Q: The target is a bacterial heat shock protein, a DnaJ domain protein: MLSFDTLMKAKTLLGLSDKATLFDIKSRYKSMMQQWHPDKHPEDPETAHAMSTQINEAYAILLEYCSNYEYNLDENFLKEQTLTPQEWWAKKFGGR

The starting nanobody, numbered sequentially along its chain, is: QVQLQESGGGLVQAGGSLRLSCVASGRISEGTAMVWFRQAPGKERKFVAAILRGFALYAESVKGRFTISRDNAKNTVHLQMNSLKPEDTAVYYCHSLDPEDSLSYWGKGTQVTVSS

In silico complex, binder last:
């Protein structure tokens, strides 16, 4: 279950910034899985395996967070978010 | 080249506490895991705890009693050991595990002895 603690631990383990796209999360996950593969760490494959397991869990937690995020799809909100620069200027300053 | 040196071991009564330190002489990248292992007399070396970027992982036998922490400014990792038991008696080794290098570095170890 998602909690502040589990989300923060996942963010910390993957080294993510306060703002990250899903692409950033997937890219970091793939990079870290390659880096922590036990074959890359012959002097301590047990720790590398444990880290890989935690990286998989962190990724699953972040994917669940992203999958359950509610995007605003209200018609008026979407119109505001997709205004051309000209439309934005007209709305913001046109009634003066 | 990284050199690791452990300190803080000693003799303590059961139920007591010790704080181990491991100081690195070279640069430790943020992506490097710092790990504590221990080896009891006549037994193989066993994982105790690891830390990566502030994410901590513990062996089941030490969860709730031991806390690993890292001070990047001082290139130091600590292991706070509370509620010590005779079973915790071992040589404790610090080692670094760099995700971009197959080489790992080990300290010489520090003895922890817990008397009943």
């Amino acid at each position: 279950m998602l909690s502040f603690d589990t989300l923060m631990k996942a963010k910390t383990l993957l080294g993510l910034s306060d703002k990250a796209t899903l692409f950033d999360i997937k890219s970091r996950y793939k990079s870290m899985m390659q880096q922590w593969h036990p074959d890359k760490h012959p002097e301590d494959p047990e720790t590398a395996h444990a880290m890989s397991t935690q990286i998989n869990e962190a990724y699953a937690i972040l994917l669940e967070y992203c999958s359950n995020y509610e995007y605003n799809l209200d018609e008026n909100f979407l119109k505001e978010q997709t205004l051309t620069p000209q439309e934005w200027w007209a709305k913001k300053f046109g009634g003066r | 080249q990284v050199q690791l040196q452990e300190s803080g071991g000693g003799l303590v009564q059961a139920g007591g506490s010790l704080r181990l330190s491991c100081v690195a002489s070279g640069r430790i990248s943020e992506g490097t895991a710092m790990v504590w292992f221990r080896q009891a007399p006549g037994k193989e070396r066993k994982f105790v705890a690891a830390i990566l970027r502030g994410f901590a992982l513990y062996a089941e036998s030490v969860k709730g009693r031991f806390t690993i922490s890292r001070d990047n400014a001082k290139n130091t990792v600590h292991l706070q050991m509370n509620s010590l038991k005779p079973e915790d008696t071992a040589v404790y080794y610090c080692h670094s595990l760099d995700p971009e290098d197959s080489l790992s570095y080990w300290g010489k170890g520090t003895q922890v002895t817990v008397s009943s």

A: All structures and binding changes here come from a computational model assessing predicted interfaces, not from measurement.

Q: Is binding to the target enhanced by the L52Y, S104N variant?

A: No, it is predicted to be greatly diminished. In CDR2, Y52 trades target L13 for M32, and binder R53 loses its hydrogen bond to that leucine's backbone. In CDR3, N104 touches target E43 without serine's hydrogen bonds. Either swap could be responsible, and the start remains the reference.

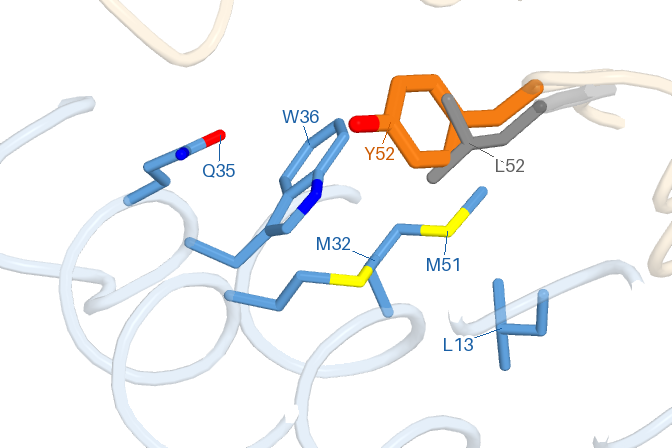
L52Y, with the old side chain gray, the new one orange, and target L13, M32, W36 and M51 blue. Here and below, any dashes link polar atoms that lie close in one sampled model; the text follows the consensus of the predictions, so the two can differ.

Q: How's binding affected by L52F with E100R?

A: Very negatively, the model says. F52 keeps leucine's contacts with target L13, W36 and M51 and adds M32, while residue 100 still only grazes target Q35. Binder S104 loses its backbone hydrogen bond to target E43, but the contacts hardly explain so large a drop.

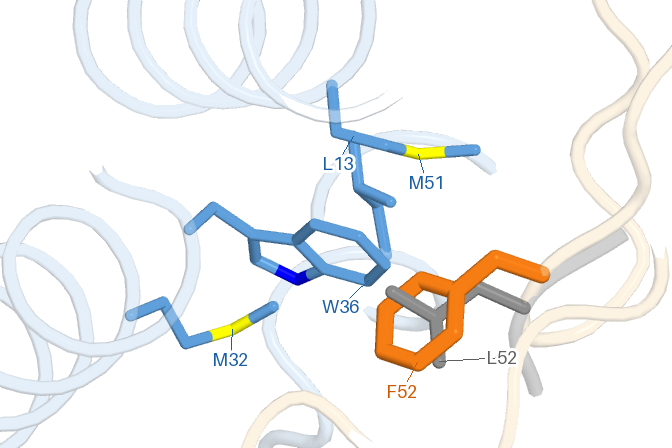
L52F among target L13, M32, W36 and M51.

Q: Is it correct to say that the G31D, L52F variant outperforms the reference in binding the target?

A: Incorrect; it is predicted to underperform badly. G31 in CDR1 skims target W36, which binder L52 also contacts. Added charge and bulk may disturb that spot, but the model finds no reliable placement to inspect.

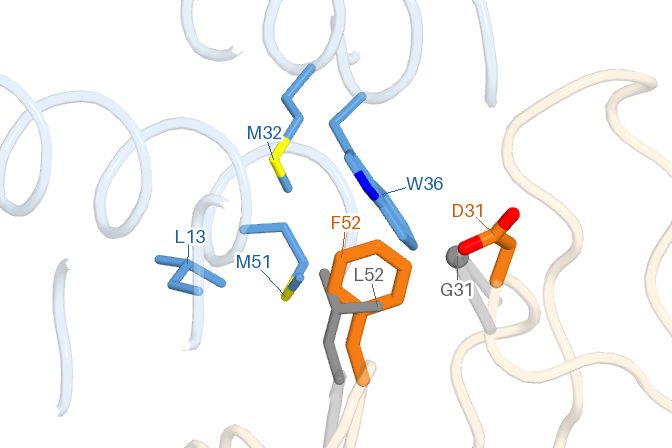
L52F and G31D with target L13, M32, W36 and M51.

Q: True or false: G31D, F55T, L57V and E100R would boost the binder's affinity for the target.

A: True, predicted affinity goes up, and this design becomes the reference. In CDR2, T55 gives up target K9 but keeps L13 and Q54, while V57 shifts from target A50 to M51. D31 still skims target W36, and R100 nears the like-charged target R28. Binder V35 and F47 gain target T47 and E46, respectively. Smaller CDR2 side chains may let the binder settle against the helices, though no swap is isolated.

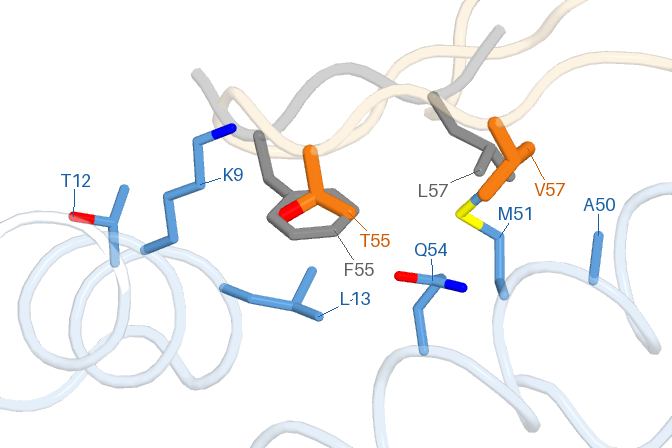
F55T and L57V with target K9, L13, A50, M51 and Q54.

Q: Is binding enhanced by L97Y?

A: No, computed binding is sharply diminished. L97 in CDR3 sits among target W36, H41, D44 and T47. Tyrosine adds hydrogen bonds to target H41 and E43 but leaves T47. Binder F37 and H95 lose their packing against target D44, and binder S104 its bond to target E43, suggesting that the ring displaces its neighbors.

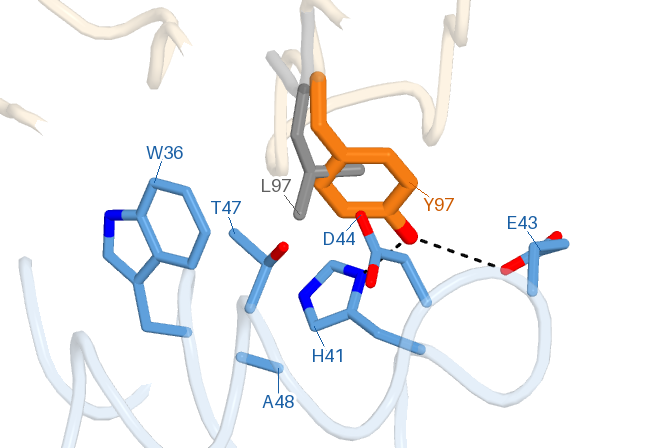
L97Y with target W36, H41, E43, D44 and T47.

Q: How's binding affected by L52R?

A: Very negatively in the prediction, with no trustworthy bound arrangement. Leucine occupies a hydrophobic patch around target W36 and M51, where burying arginine's charge is probably costly.

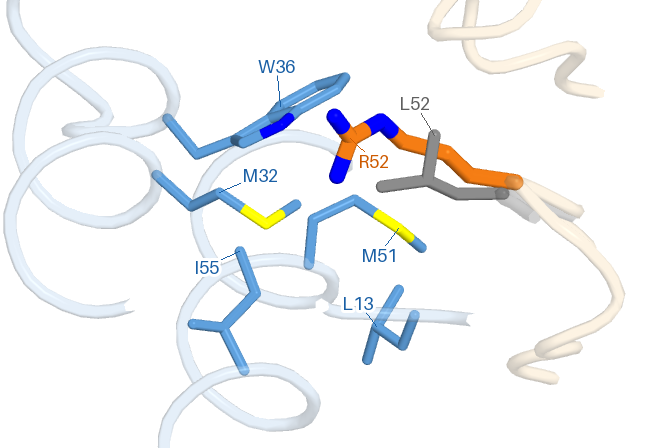
L52R laid onto the earlier design's pose, with target L13, M32, W36 and M51.

Q: Is it correct to say that L52F alone outperforms the reference?

A: Correct; it is predicted to bind better and is carried forward. The ring adds target M32 to L13, W36 and M51, plausibly filling the nonpolar patch more completely. This swap appears in two poor designs built on the start, so context matters; perhaps the smaller T55 and V57 help accommodate it.

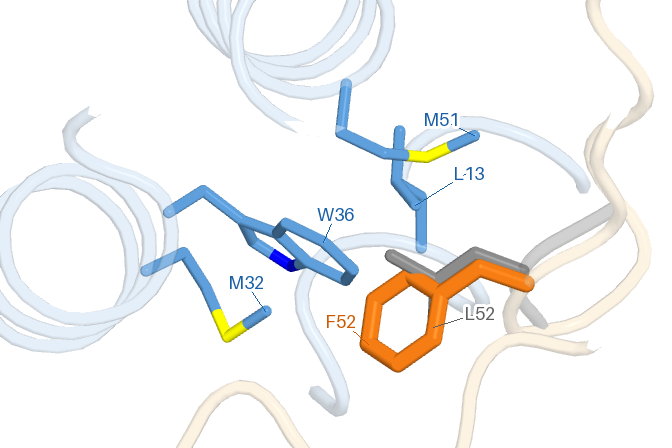
L52F against target L13, M32, W36 and M51.

Q: True or false: V35S with S102M would boost affinity.

A: False; modelled affinity goes down steeply. S35 in CDR1 loses valine's contact with target T47. M102 in CDR3 rests against target H41, but lacks the hydroxyl that can bond to the backbone of target K40. Either loss could matter.

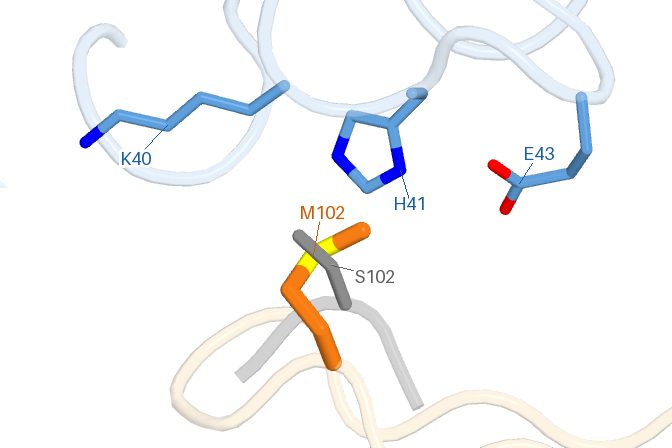
S102M near target K40, H41 and E43.

Q: Is binding enhanced by the F52L, R53Q, V57N, P99L variant?

A: No, it is predicted to be much diminished, and its placement is uncertain. In the reference, F52 and V57 share target M51, R53 bonds to the backbone of target T12, and P99 lies against target Q35 and W36. With all these altered, the cause cannot be singled out.

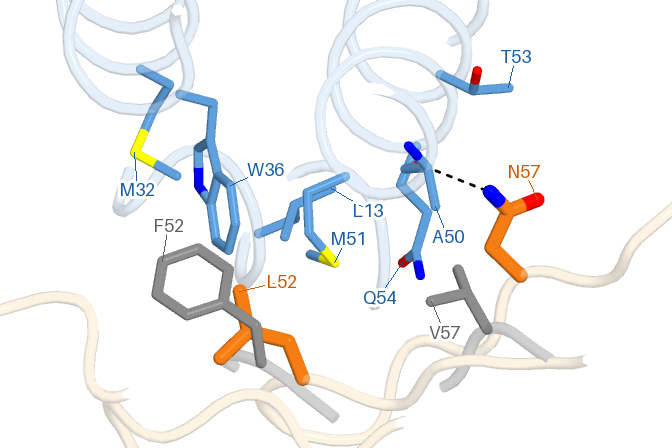
F52L and V57N with target L13, M32, W36, A50, M51 and Q54.

Q: How's binding affected by L97M with R100Q?

A: Negatively, by the model's estimate. M97 keeps target W36 and H41 and adds D44 and T47, while Q100 touches target Q35 as arginine does. These contacts don't explain the decline.

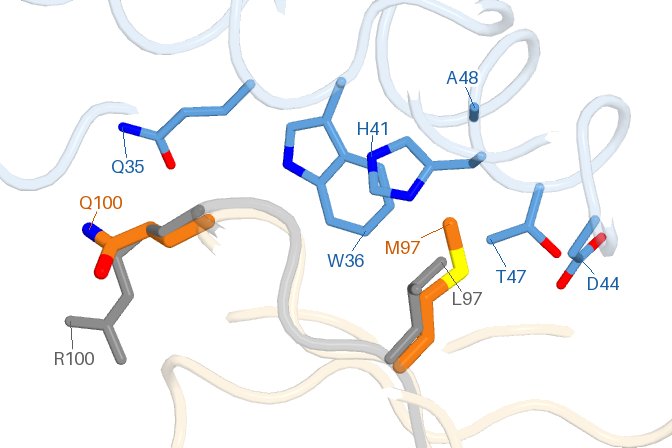
L97M and R100Q with target Q35, W36, H41, D44 and T47.

Q: Is it correct to say that R100H outperforms the reference?

A: Incorrect; it is expected to underperform. Histidine stays against target Q35 and even adds a hydrogen bond to it, so the reason is unclear. Neither design replacing R100 gains from doing so.

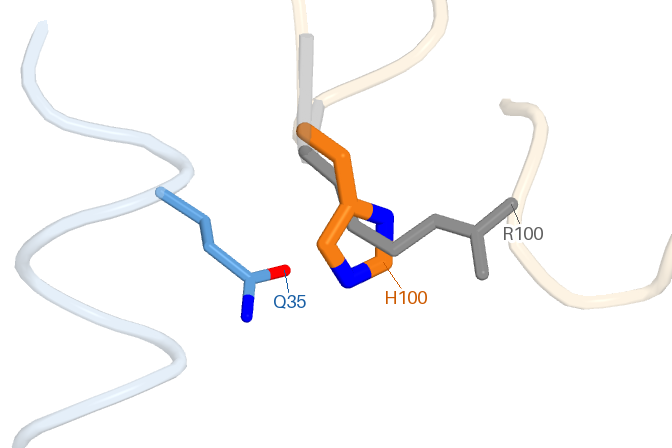
R100H beside target Q35.

Q: True or false: V57A, D98N, S102A and S104G would boost affinity.

A: False; predicted affinity falls a long way. A57 scarcely reaches valine's partners, target A50, M51 and Q54. Removing both serine hydroxyls costs the hydrogen bonds to target K40 and E43, while residue 98 remains marginal to target H41. Both CDR2 and CDR3 seem to lose their grip.

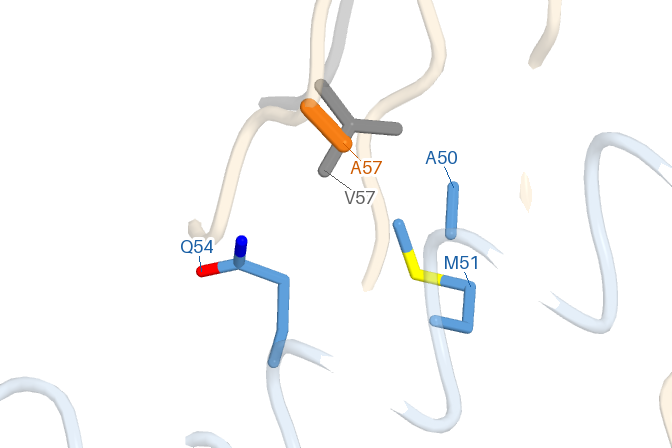
V57A with target A50, M51 and Q54.

Q: Is binding enhanced by R53S with D98Y?

A: No, the model has it diminished. S53 keeps the bond to target T12's backbone and removes a positive charge near target R28, but loses arginine's packing on that threonine. Y98 only brushes target H41, and binder R100 leaves target Q35. Lost packing may outweigh any relief from repulsion.

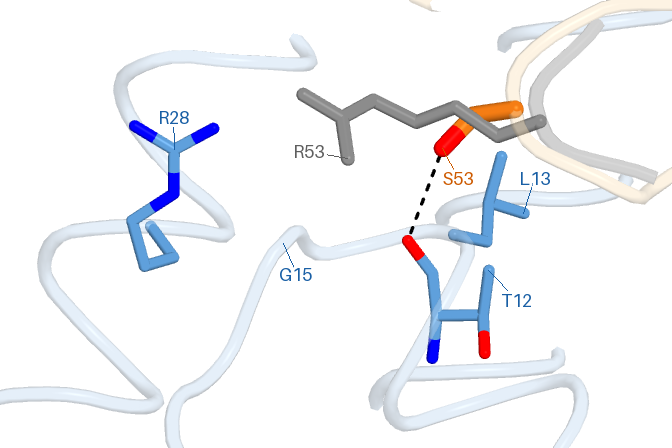
R53S with target T12, L13, G15 and R28.

Q: How's binding affected by V57K with D98E?

A: Very negatively in the model, which cannot settle on a complex. D98 is peripheral, whereas V57 nestles against target A50, M51 and Q54. A long, charged lysine there is the likelier problem, though that is an inference.

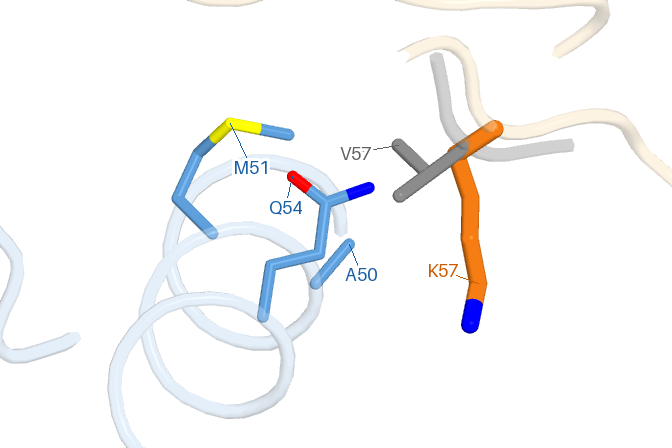
V57K with target A50, M51 and Q54.

Q: Is it correct to say that the F52Y, T55F, A56E, V57I variant outperforms the reference?

A: Incorrect; its computed binding is far poorer. Y52 and I57 keep the same partners, F55 adds target K9 and L13, and E56 makes no lasting contact. Binder F47 slips off target T47, and binder R53 stops packing against target T12. A crowded CDR2 or a buried tyrosine hydroxyl could be responsible.

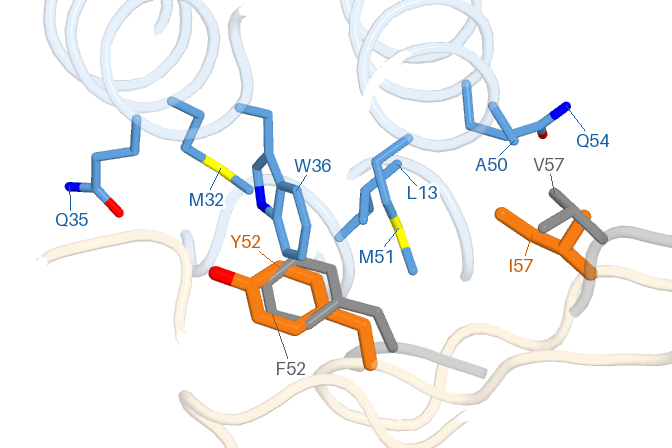
F52Y and V57I with target L13, M32, W36, A50, M51 and Q54.

Q: True or false: D101T with L103I would boost affinity.

A: True, expected affinity goes up, and both swaps join the reference. Neither position steadily touches the target, before or after. Between them, S102 gains a hydrogen bond to target H41, although binder L97 leaves that histidine and binder W106 loses its bond to target E43. The two beta-branched residues may reshape CDR3.

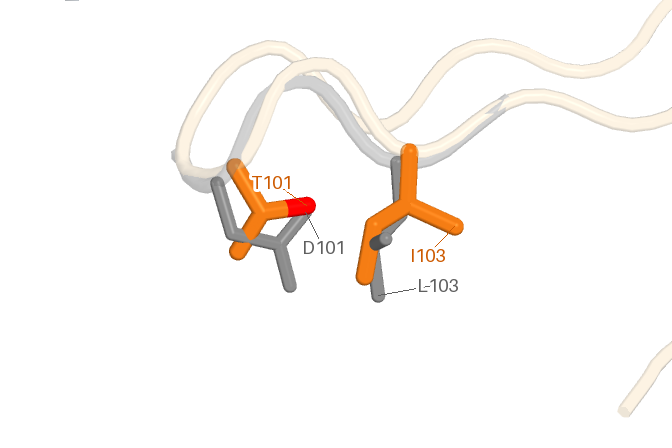
D101T and L103I, with no target residue close enough to draw.

Q: Is binding enhanced by the I51Y, L97T, D98W, S104R variant?

A: No, predicted binding is diminished. T97 retains little of leucine's contact with target W36, and the new aromatics find almost nothing to touch. R104 bonds to target K40's backbone and H41 instead of E43, while binder S102 loses its bond to that histidine. The exchange apparently fails to cover the losses.

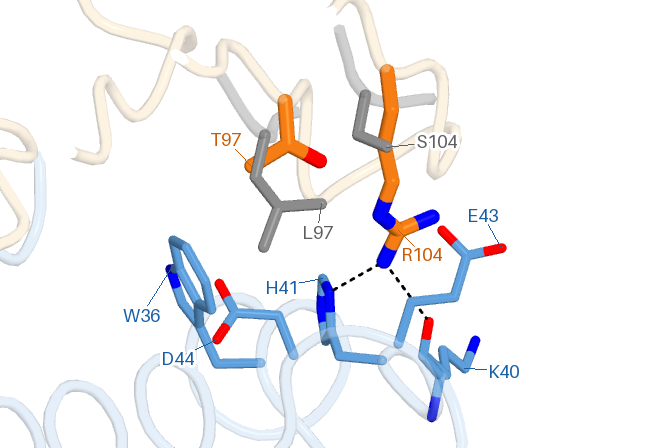
S104R and L97T with target W36, K40, H41 and E43.

Q: How's binding affected by A50M, V57Y, L97N and S104N?

A: Very negatively, according to the model, and no dependable pose emerges. Binder positions 50 and 57 both face the helix carrying target M51, so larger residues may collide with it. The asparagines also replace residues that engage target W36 and E43.

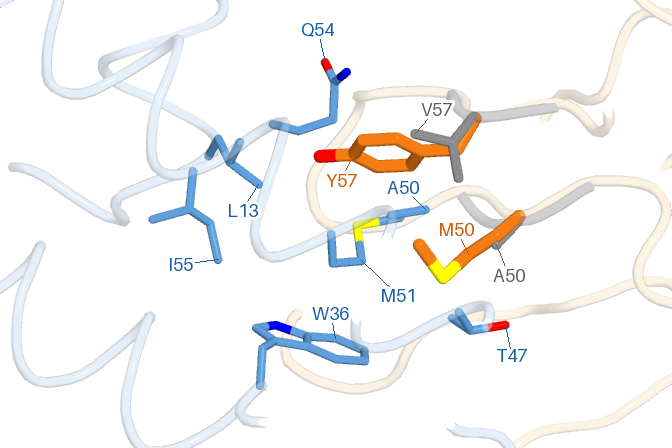
V57Y and A50M laid onto the earlier design's pose, with target T47, A50, M51 and Q54.

Q: Is it correct to say that the F52L, R53G, T55F, V57L variant outperforms the reference?

A: Incorrect; it is predicted to underperform. L52 loses target L13 and M32, G53 loses target T12 and L13, and L57 loses target M51. F55 reaches target K9, but that seems too little to offset the thinner packing elsewhere.

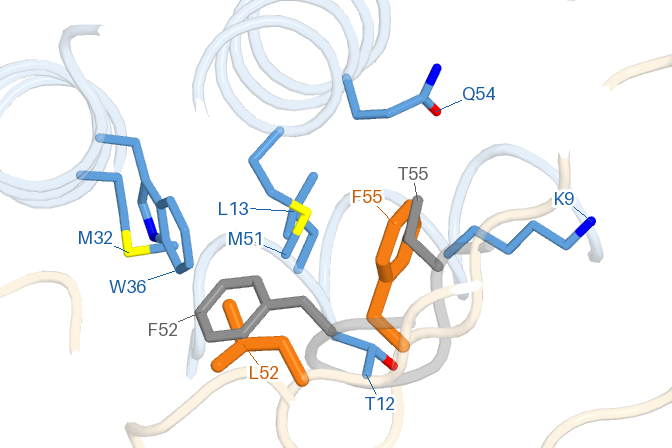
F52L and T55F with target K9, L13, M32, W36, M51 and Q54.

Q: Which design is best overall?

A: The one carrying G31D, L52F, F55T, L57V, E100R, D101T and L103I. It is predicted to bind far better than the start, with a confidently modelled interface: QVQLQESGGGLVQAGGSLRLSCVASGRISEDTAMVWFRQAPGKERKFVAAIFRGTAVYAESVKGRFTISRDNAKNTVHLQMNSLKPEDTAVYYCHSLDPRTSISYWGKGTQVTVSS

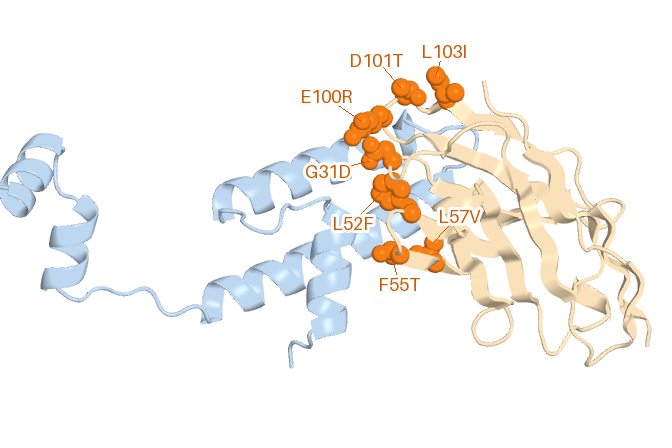
The final complex, with the target pale blue, the binder pale orange, and side chains that differ from the start as orange spheres.

Q: What does this target want from a binder?

A: The predictions favor phenylalanine at binder position 52, covering target L13, M32, W36 and M51, in company with compact T55 and V57. They favor L97 and P99 against target W36, V35 and framework F47 near target T47, and arginines at 53 and 100. Serines at 102 and 104 supply hydrogen bonds to the target's K40, H41 and E43, with binder T101 and I103 apparently helping indirectly.

They disfavor arginine at 52, tyrosine at 97 and histidine at 100. On the less certain evidence of combined swaps, they also argue against tyrosine at 52, bulky, polar or very small residues at 57, and replacing the two serines. Extra contacts or hydrogen bonds alone do not ensure better predicted binding.